# Substitutions in a nanobody against a PadR family regulator

The target is a PadR family transcriptional regulator from Bacteroidota: MNESIGSLEETILLLVLVMQDEAYGVSVGEEYQKQTGKSISIPAIHTVLKRLEKKGFLTSTMGGATTERGGRKKRLFEITKSGYKIIADLRDTRNNLWKIAPQLNMA

The starting nanobody, numbered sequentially along its chain, is: EVQLVESGGGLVQPGRSLTLSCAASGSDIELRLMGWYRQAPGKQRELVAAINIRGTNYADSVKGRFTISRDNAKNSIYLQMNSLRPEDTALYYCARITYYSRDASYWGQGTQVTVSS

A model of the two together, with the target as the first chain:
């Protein structure tokens, strides 16, 4: 229950949650750049995805082929309930801290 | 492998209520973005309601009248349609919705809802 994840792992987990049926190495990398403005190599994305799967936060299946991959099937990732819980707990902690942060009221 | 089967459509009078059901098989839907679309004759298919683990969303035309819900034990979603109007007449589709296109990765066959006197 006290598994920890880094910031990149958290971001990748969130991307997989958002991308519903469309999360694989290339697509996650493209969405990462779109959402964060940063680039990341496809091998680095695959390393993070595999690590998250090993931790039980993702599962994967071989999905349908696309023309982008020359008709070859791609490995699609899905977030697990434990993967959702770890990022939801992090979100809740951050939200709670933001709610109690001092408001600047110059009235 | 993923199949979505709608039921519950029919002919109803204006002002009445109807509940649509969508049973999913081949995949657990709890963490998925699921929804209902509808297509009236001569119109484009439109998203009516969507649900995921974080909440629900509705088209403006149905807010306050329609409610989407999920039963994880039955692997099903529902659309409660109250205060039905003739303009709600359409073929209603259950869908598993994709992030990028607001299109669906899987569709049901549809269930007809007809609202008339």

Every structure and binding outcome here is a computed prediction, and none has been measured.

## E30R and R32K

Should the E30R/R32K mutant be considered a downgrade from the starting nanobody?

Yes, a predicted downgrade. In the binder's CDR1, E30 forms a salt bridge with target K81, while R32 pairs with target D21 and E78. The mutant cannot be placed reliably. Arginine at 30 may repel K81, though its effect is not isolated.

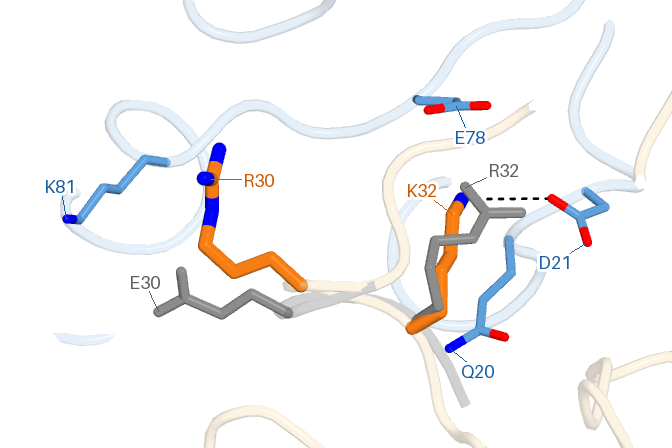
E30R and R32K, with old side chains in gray, new ones in orange, and target Q20, D21, E78 and K81 in blue. These views use one predicted model apiece and draw its polar contacts as dashes; the description keeps to bonds found in a majority of the models.

## R32Q and T98S

Is binding tighter or looser after R32Q and T98S?

Looser, by prediction. Glutamine lacks the charge that R32 offers target D21 and E78. In CDR3, serine drops the methyl group of T98, which rests against target E22 and hydrogen bonds to it. Either loss could matter, and the new contacts are uncertain.

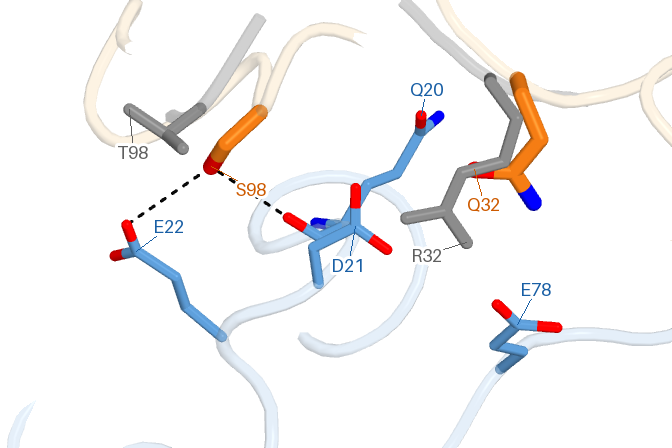
R32Q and T98S beside target Q20, D21, E22 and E78.

## L33Q and T98Y

Do L33Q and T98Y improve recognition of the target?

No, predicted recognition worsens. L33 in CDR1 lies against target Q20, with a backbone hydrogen bond between them. Glutamine is longer and more polar, and tyrosine may be too bulky for threonine's place beside target E22, but no dependable arrangement emerges to confirm this.

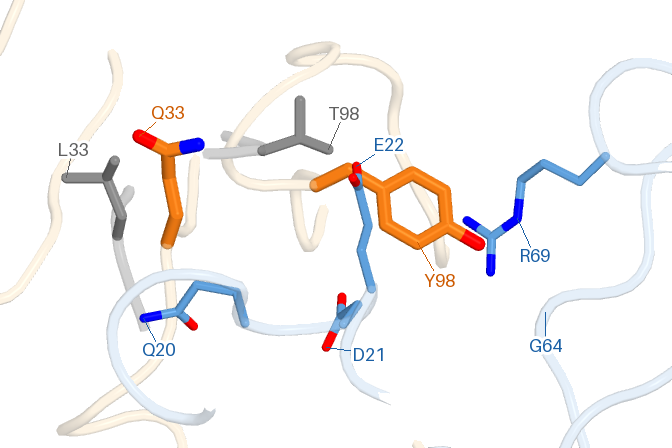
L33Q and T98Y with target Q20, D21 and E22.

## G55S and T98I

How do G55S and T98I look for binding?

Poor; modelled binding deteriorates, and the mutant's placement is unclear. G55 in CDR2 has no lasting target contact, although serine could restrict the loop. Isoleucine lacks the hydroxyl with which T98 can hydrogen bond to target E22.

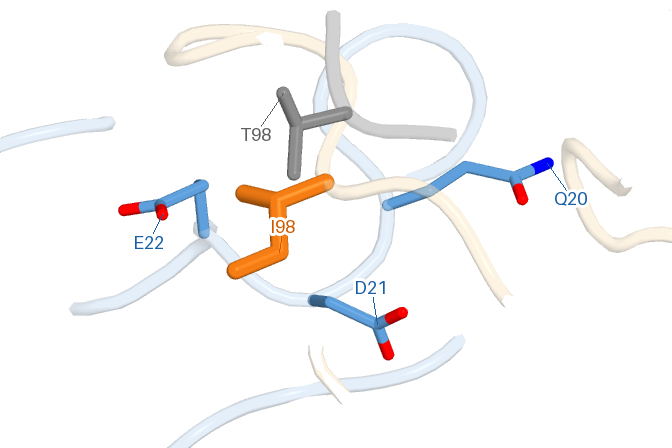
T98I near target Q20, D21 and E22.

## I53Y and T98R

Is the I53Y/T98R mutant a step down from the parent sequence?

Yes, it is predicted to be, so the starting nanobody remains the parent. I53 in CDR2 leans on target Y84, and T98 on target E22. Arginine could in principle pair with E22, but no trustworthy pose appears. The larger side chains may simply fit badly.

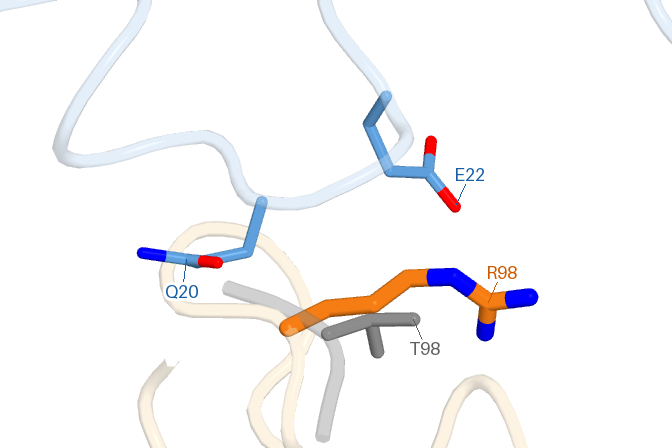
T98R with target Q20 and E22.

## L33N

Tighter or looser binding after L33N?

Tighter in the prediction, and this mutant becomes the parent sequence. Like leucine, asparagine sits against target Q20 and keeps the backbone hydrogen bond. Elsewhere, binder I53 gains contact with target L17. A smaller residue at 33 may let the neighboring loops settle closer to the target.

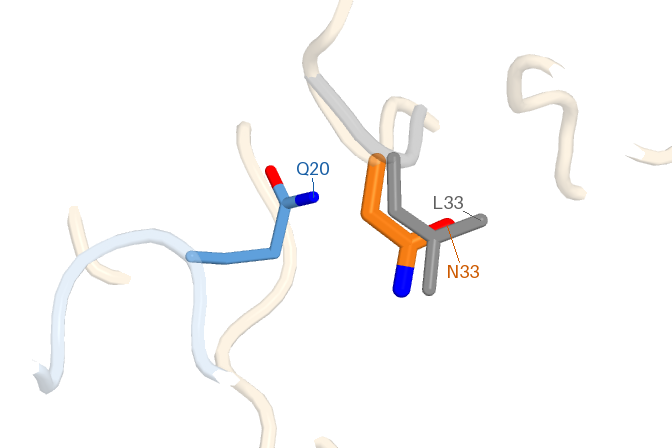
L33N next to target Q20.

## N33V

Does N33V confer better recognition?

No; predicted recognition is about the same, and N33 stays. Valine preserves the packing and backbone hydrogen bond with target Q20, suggesting that compactness matters more here than polarity. Binder I53 loses its contact with target L17 at no evident cost, so that contact alone is unlikely to explain the gain from L33N.

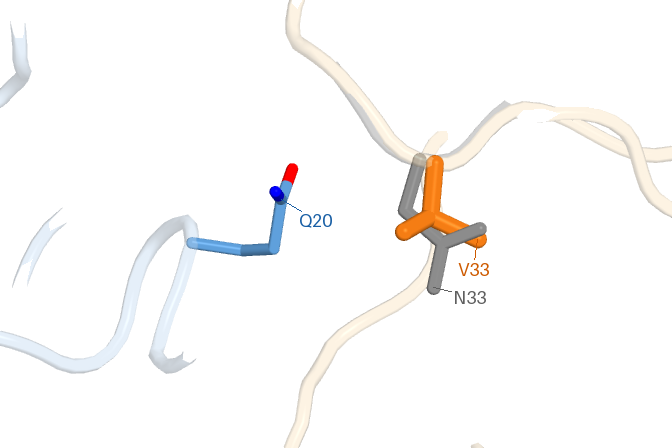
N33V next to target Q20.

## R32K and D103R

How does binding look with R32K and D103R?

Promising: computed binding improves, and both substitutions carry forward. Lysine keeps the salt bridge to target E78 without arginine's packing against it, and binder Y100 stops packing against target M19 and E22. Position 103 in CDR3 makes no consistent contact before or after. The contacts do not explain the gain, though added positive charge might suit this acidic patch.

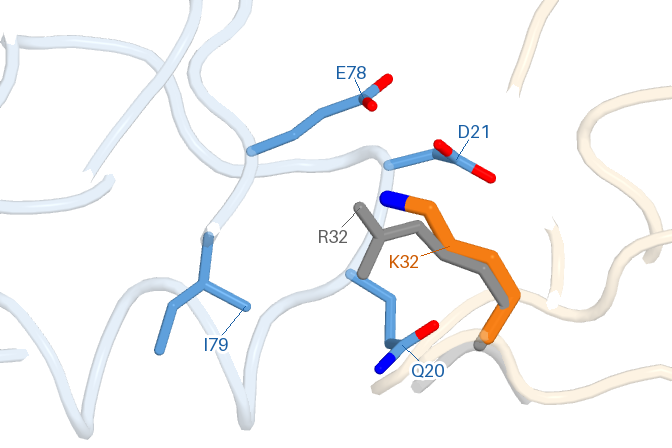
R32K among target Q20, D21, E78 and I79.

## N33L and T98S

Should N33L with T98S count as a downgrade from the parent sequence?

Yes, a computed downgrade. Leucine at 33 loses asparagine's hold on target Q20. S98 still hydrogen bonds to target E22 and adds a bond to the Q20 backbone, but no longer nestles against E22. Binder I53 and Y99 also let go of target L17 and M19, respectively, and binder R54 approaches the like-charged target R91. New contacts from binder K32 and Y100 apparently do not compensate.

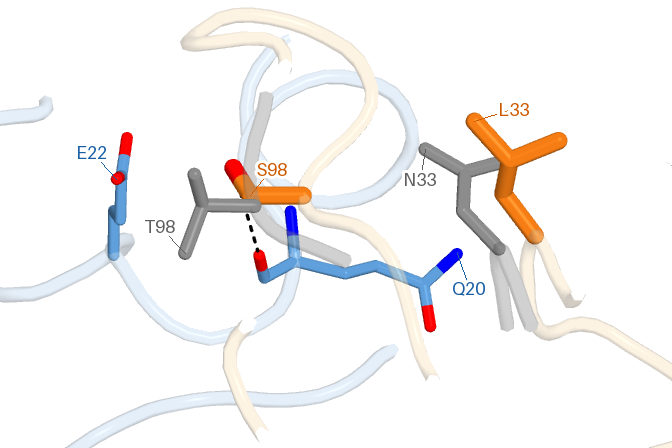
N33L and T98S with target Q20 and E22.

## E30D and Y99K

Do E30D and Y99K tighten or loosen binding?

They are predicted to loosen it greatly. In the parent sequence, E30 lies along target K81 and forms a salt bridge with it, while Y99 in CDR3 covers target V18 and M19 and hydrogen bonds to target E31. The mutant finds no convincing position. Aspartate keeps the charge but has less reach, and lysine would put a charge beside two hydrophobic residues, so either could be responsible.

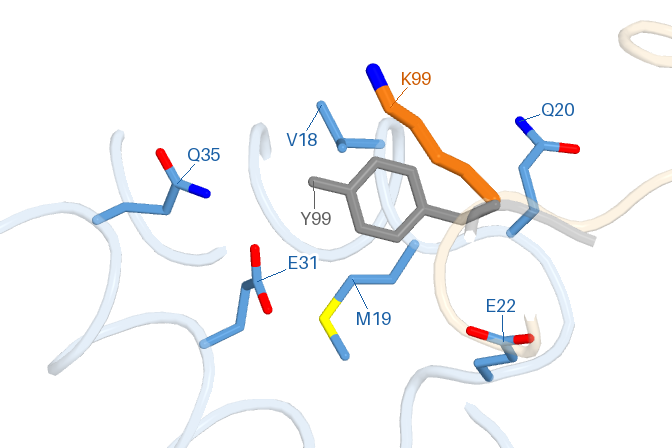
Y99K, with the mutant laid onto the parent's pose, near target V18, M19, Q20, E22, E31 and Q35.

## K32R and N33V

Do K32R and N33V confer improved recognition of the target?

No, modelled recognition worsens. V33 keeps the contacts with target Q20, while arginine retains the bridge to target E78 and also engages D21 and Q20, so the contacts offer no explanation. Since N33V alone is neutral in an earlier parent, K32R is the likelier cause.

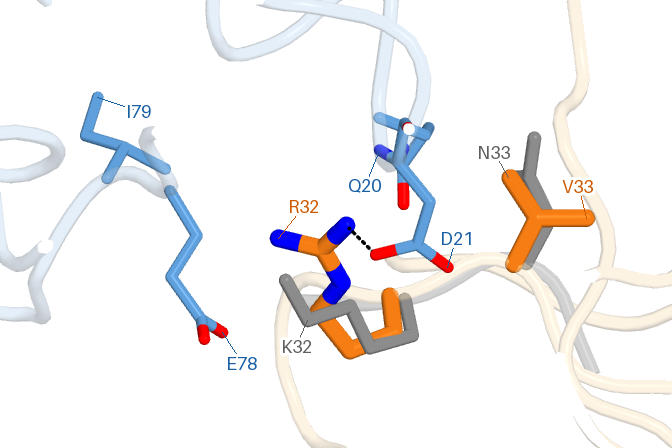
K32R and N33V beside target Q20, D21, E78 and I79.

## N33Y

How does N33Y look for binding?

Very poor; predicted binding deteriorates sharply. Asparagine fits against target Q20 and makes a backbone hydrogen bond to it, whereas the tyrosine mutant cannot be positioned with any certainty. The ring is probably too large for a place where the binder's backbone comes so near the target, which agrees with asparagine and valine faring better than leucine.

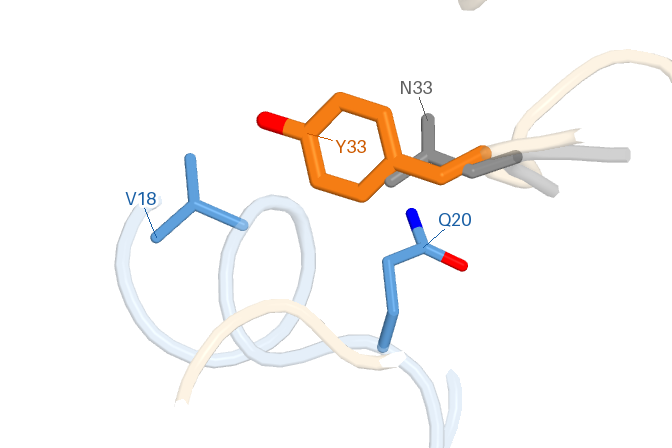
N33Y near target V18 and Q20.

## R96A

Should the R96A mutant be considered a downgrade from the parent sequence?

Yes, a large downgrade in the prediction. R96, at the start of CDR3, forms salt bridges with both target D21 and E78. Alanine has neither the charge nor the length to do so, and no reliable complex results. Because this substitution comes alone, it points directly to R96, which likely anchors the binder on the acidic patch.

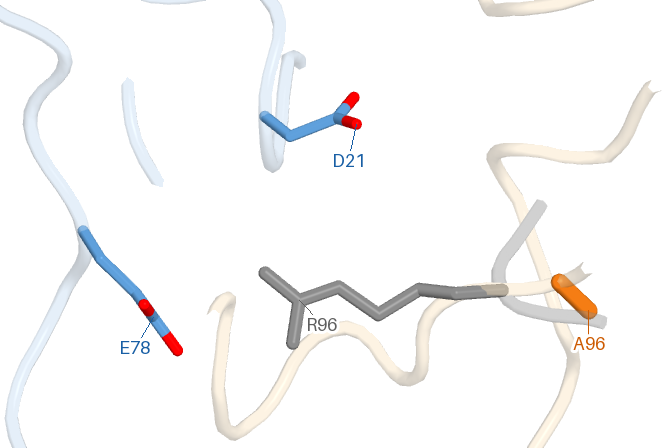
R96A with target D21 and E78.

## L31S and K32N

Tighter or looser binding after L31S and K32N?

Far looser, as computed, with the mutant's contacts left unresolved. L31 in CDR1 presses against target Y84 and makes a backbone hydrogen bond to target Q20, while K32 pairs with target E78. Serine could keep the backbone bond but offers little to an aromatic ring, and neutral asparagine cannot form a salt bridge. The two likely losses cannot be separated here.

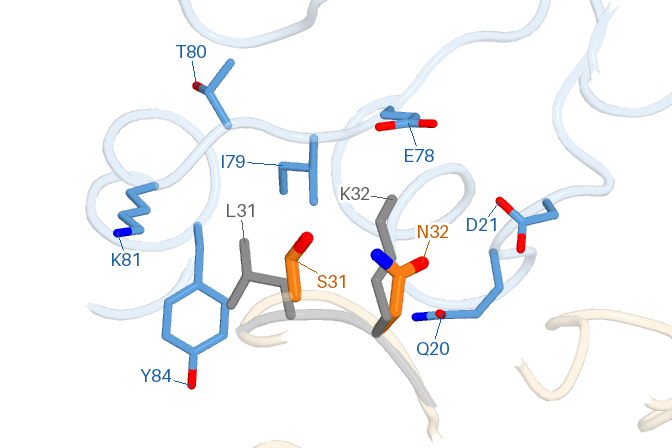
L31S and K32N, with the mutant laid onto the parent's pose, near target Q20, D21, E78, K81 and Y84.

## Y99N and Y100L

Do Y99N and Y100L improve recognition of the target?

Yes, predicted recognition improves greatly, and this mutant becomes the parent sequence. Beforehand, both CDR3 tyrosines hydrogen bond to target E31, with Y99 resting on target V18 and M19 and Y100 on E31 itself. N99 instead hydrogen bonds to the backbone of target V18 and lies against Q20, while L100 touches target V18 and E31. The hydrogen bond to target E22 passes from binder T98 to S101.

The smaller side chains may let the loop fit the end of the target helix more closely, with an amide for its backbone and a hydrophobic partner for V18. Neither substitution is tested alone, so the credit belongs to the pair.

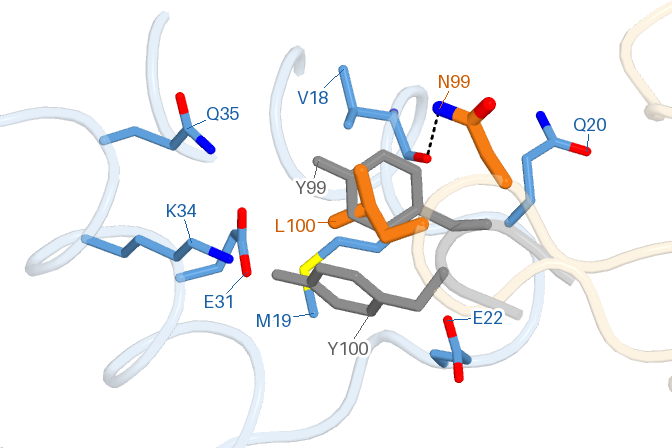
Y99N and Y100L among target V18, M19, Q20, E22 and E31.

## N99P

How does binding look after N99P?

Poor; computed binding deteriorates, and N99 stays. Proline sits against target V18 and Q20 but cannot donate asparagine's hydrogen bond to the V18 backbone. Nearby, binder T98 gains contact with target M19 and a bond to the Q20 backbone, and binder L100 bonds to V18, backbone to backbone. Farther off, binder E30 and I53 lose their packing against target K81 and L17. The rigid ring may reshape CDR3 at the expense of the other loops.

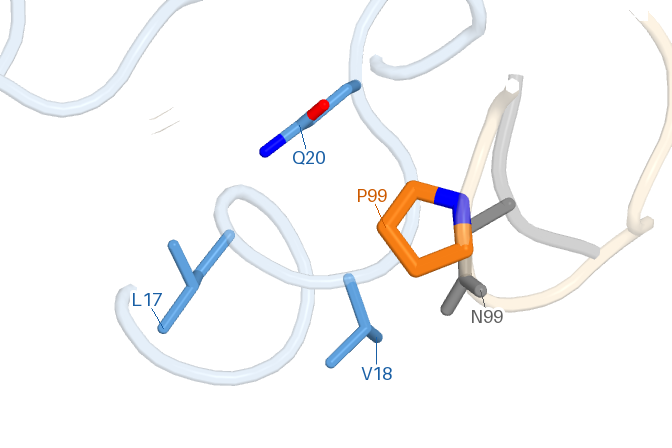
N99P beside target L17, V18 and Q20.

## R32K, L33N, Y99N, Y100L and D103R together

The best design overall carries these five substitutions and is predicted to bind far better than the starting nanobody, although its modelled interface is only moderately certain.

Its sequence is: EVQLVESGGGLVQPGRSLTLSCAASGSDIELKNMGWYRQAPGKQRELVAAINIRGTNYADSVKGRFTISRDNAKNSIYLQMNSLRPEDTALYYCARITNLSRRASYWGQGTQVTVSS

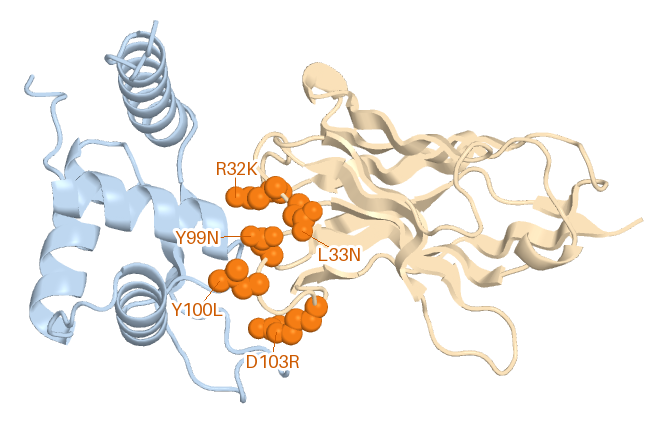
The whole final complex, with the target in pale blue, the binder in pale orange, and the side chains that differ from the start as orange spheres.

What does this target want from a binder?

The predictions favor complementary charges on two patches. Target D21 and E78 take positive side chains, with arginine at binder position 96 bridging both and lysine apparently preferred to arginine at 32. Target K81 takes the acidic binder residues D28 and E30. Beside them, hydrophobic binder L31 and I53 cover target Y84, with I53 also reaching target L17. Binder R103 comes with an improvement but has no demonstrated role of its own.

Along the target stretch from V18 to E22, the predictions favor modest side chains and hydrogen bonds. Binder position 33 suits a compact asparagine or valine that preserves the backbone bond to target Q20. In CDR3, asparagine at 99 with leucine at 100 does much better than two tyrosines, T98 rests on target E22, and serines at 101 and 105 bond to target E22 and D21.

The clearest things to avoid, by prediction, are removing R96, placing a bulky ring at 33 and putting proline at 99. Mutants that replace E30, L31, I53 or T98, neutralize position 32, or put lysine at 99 also fare worse, but each carries a second substitution, so those warnings are less certain.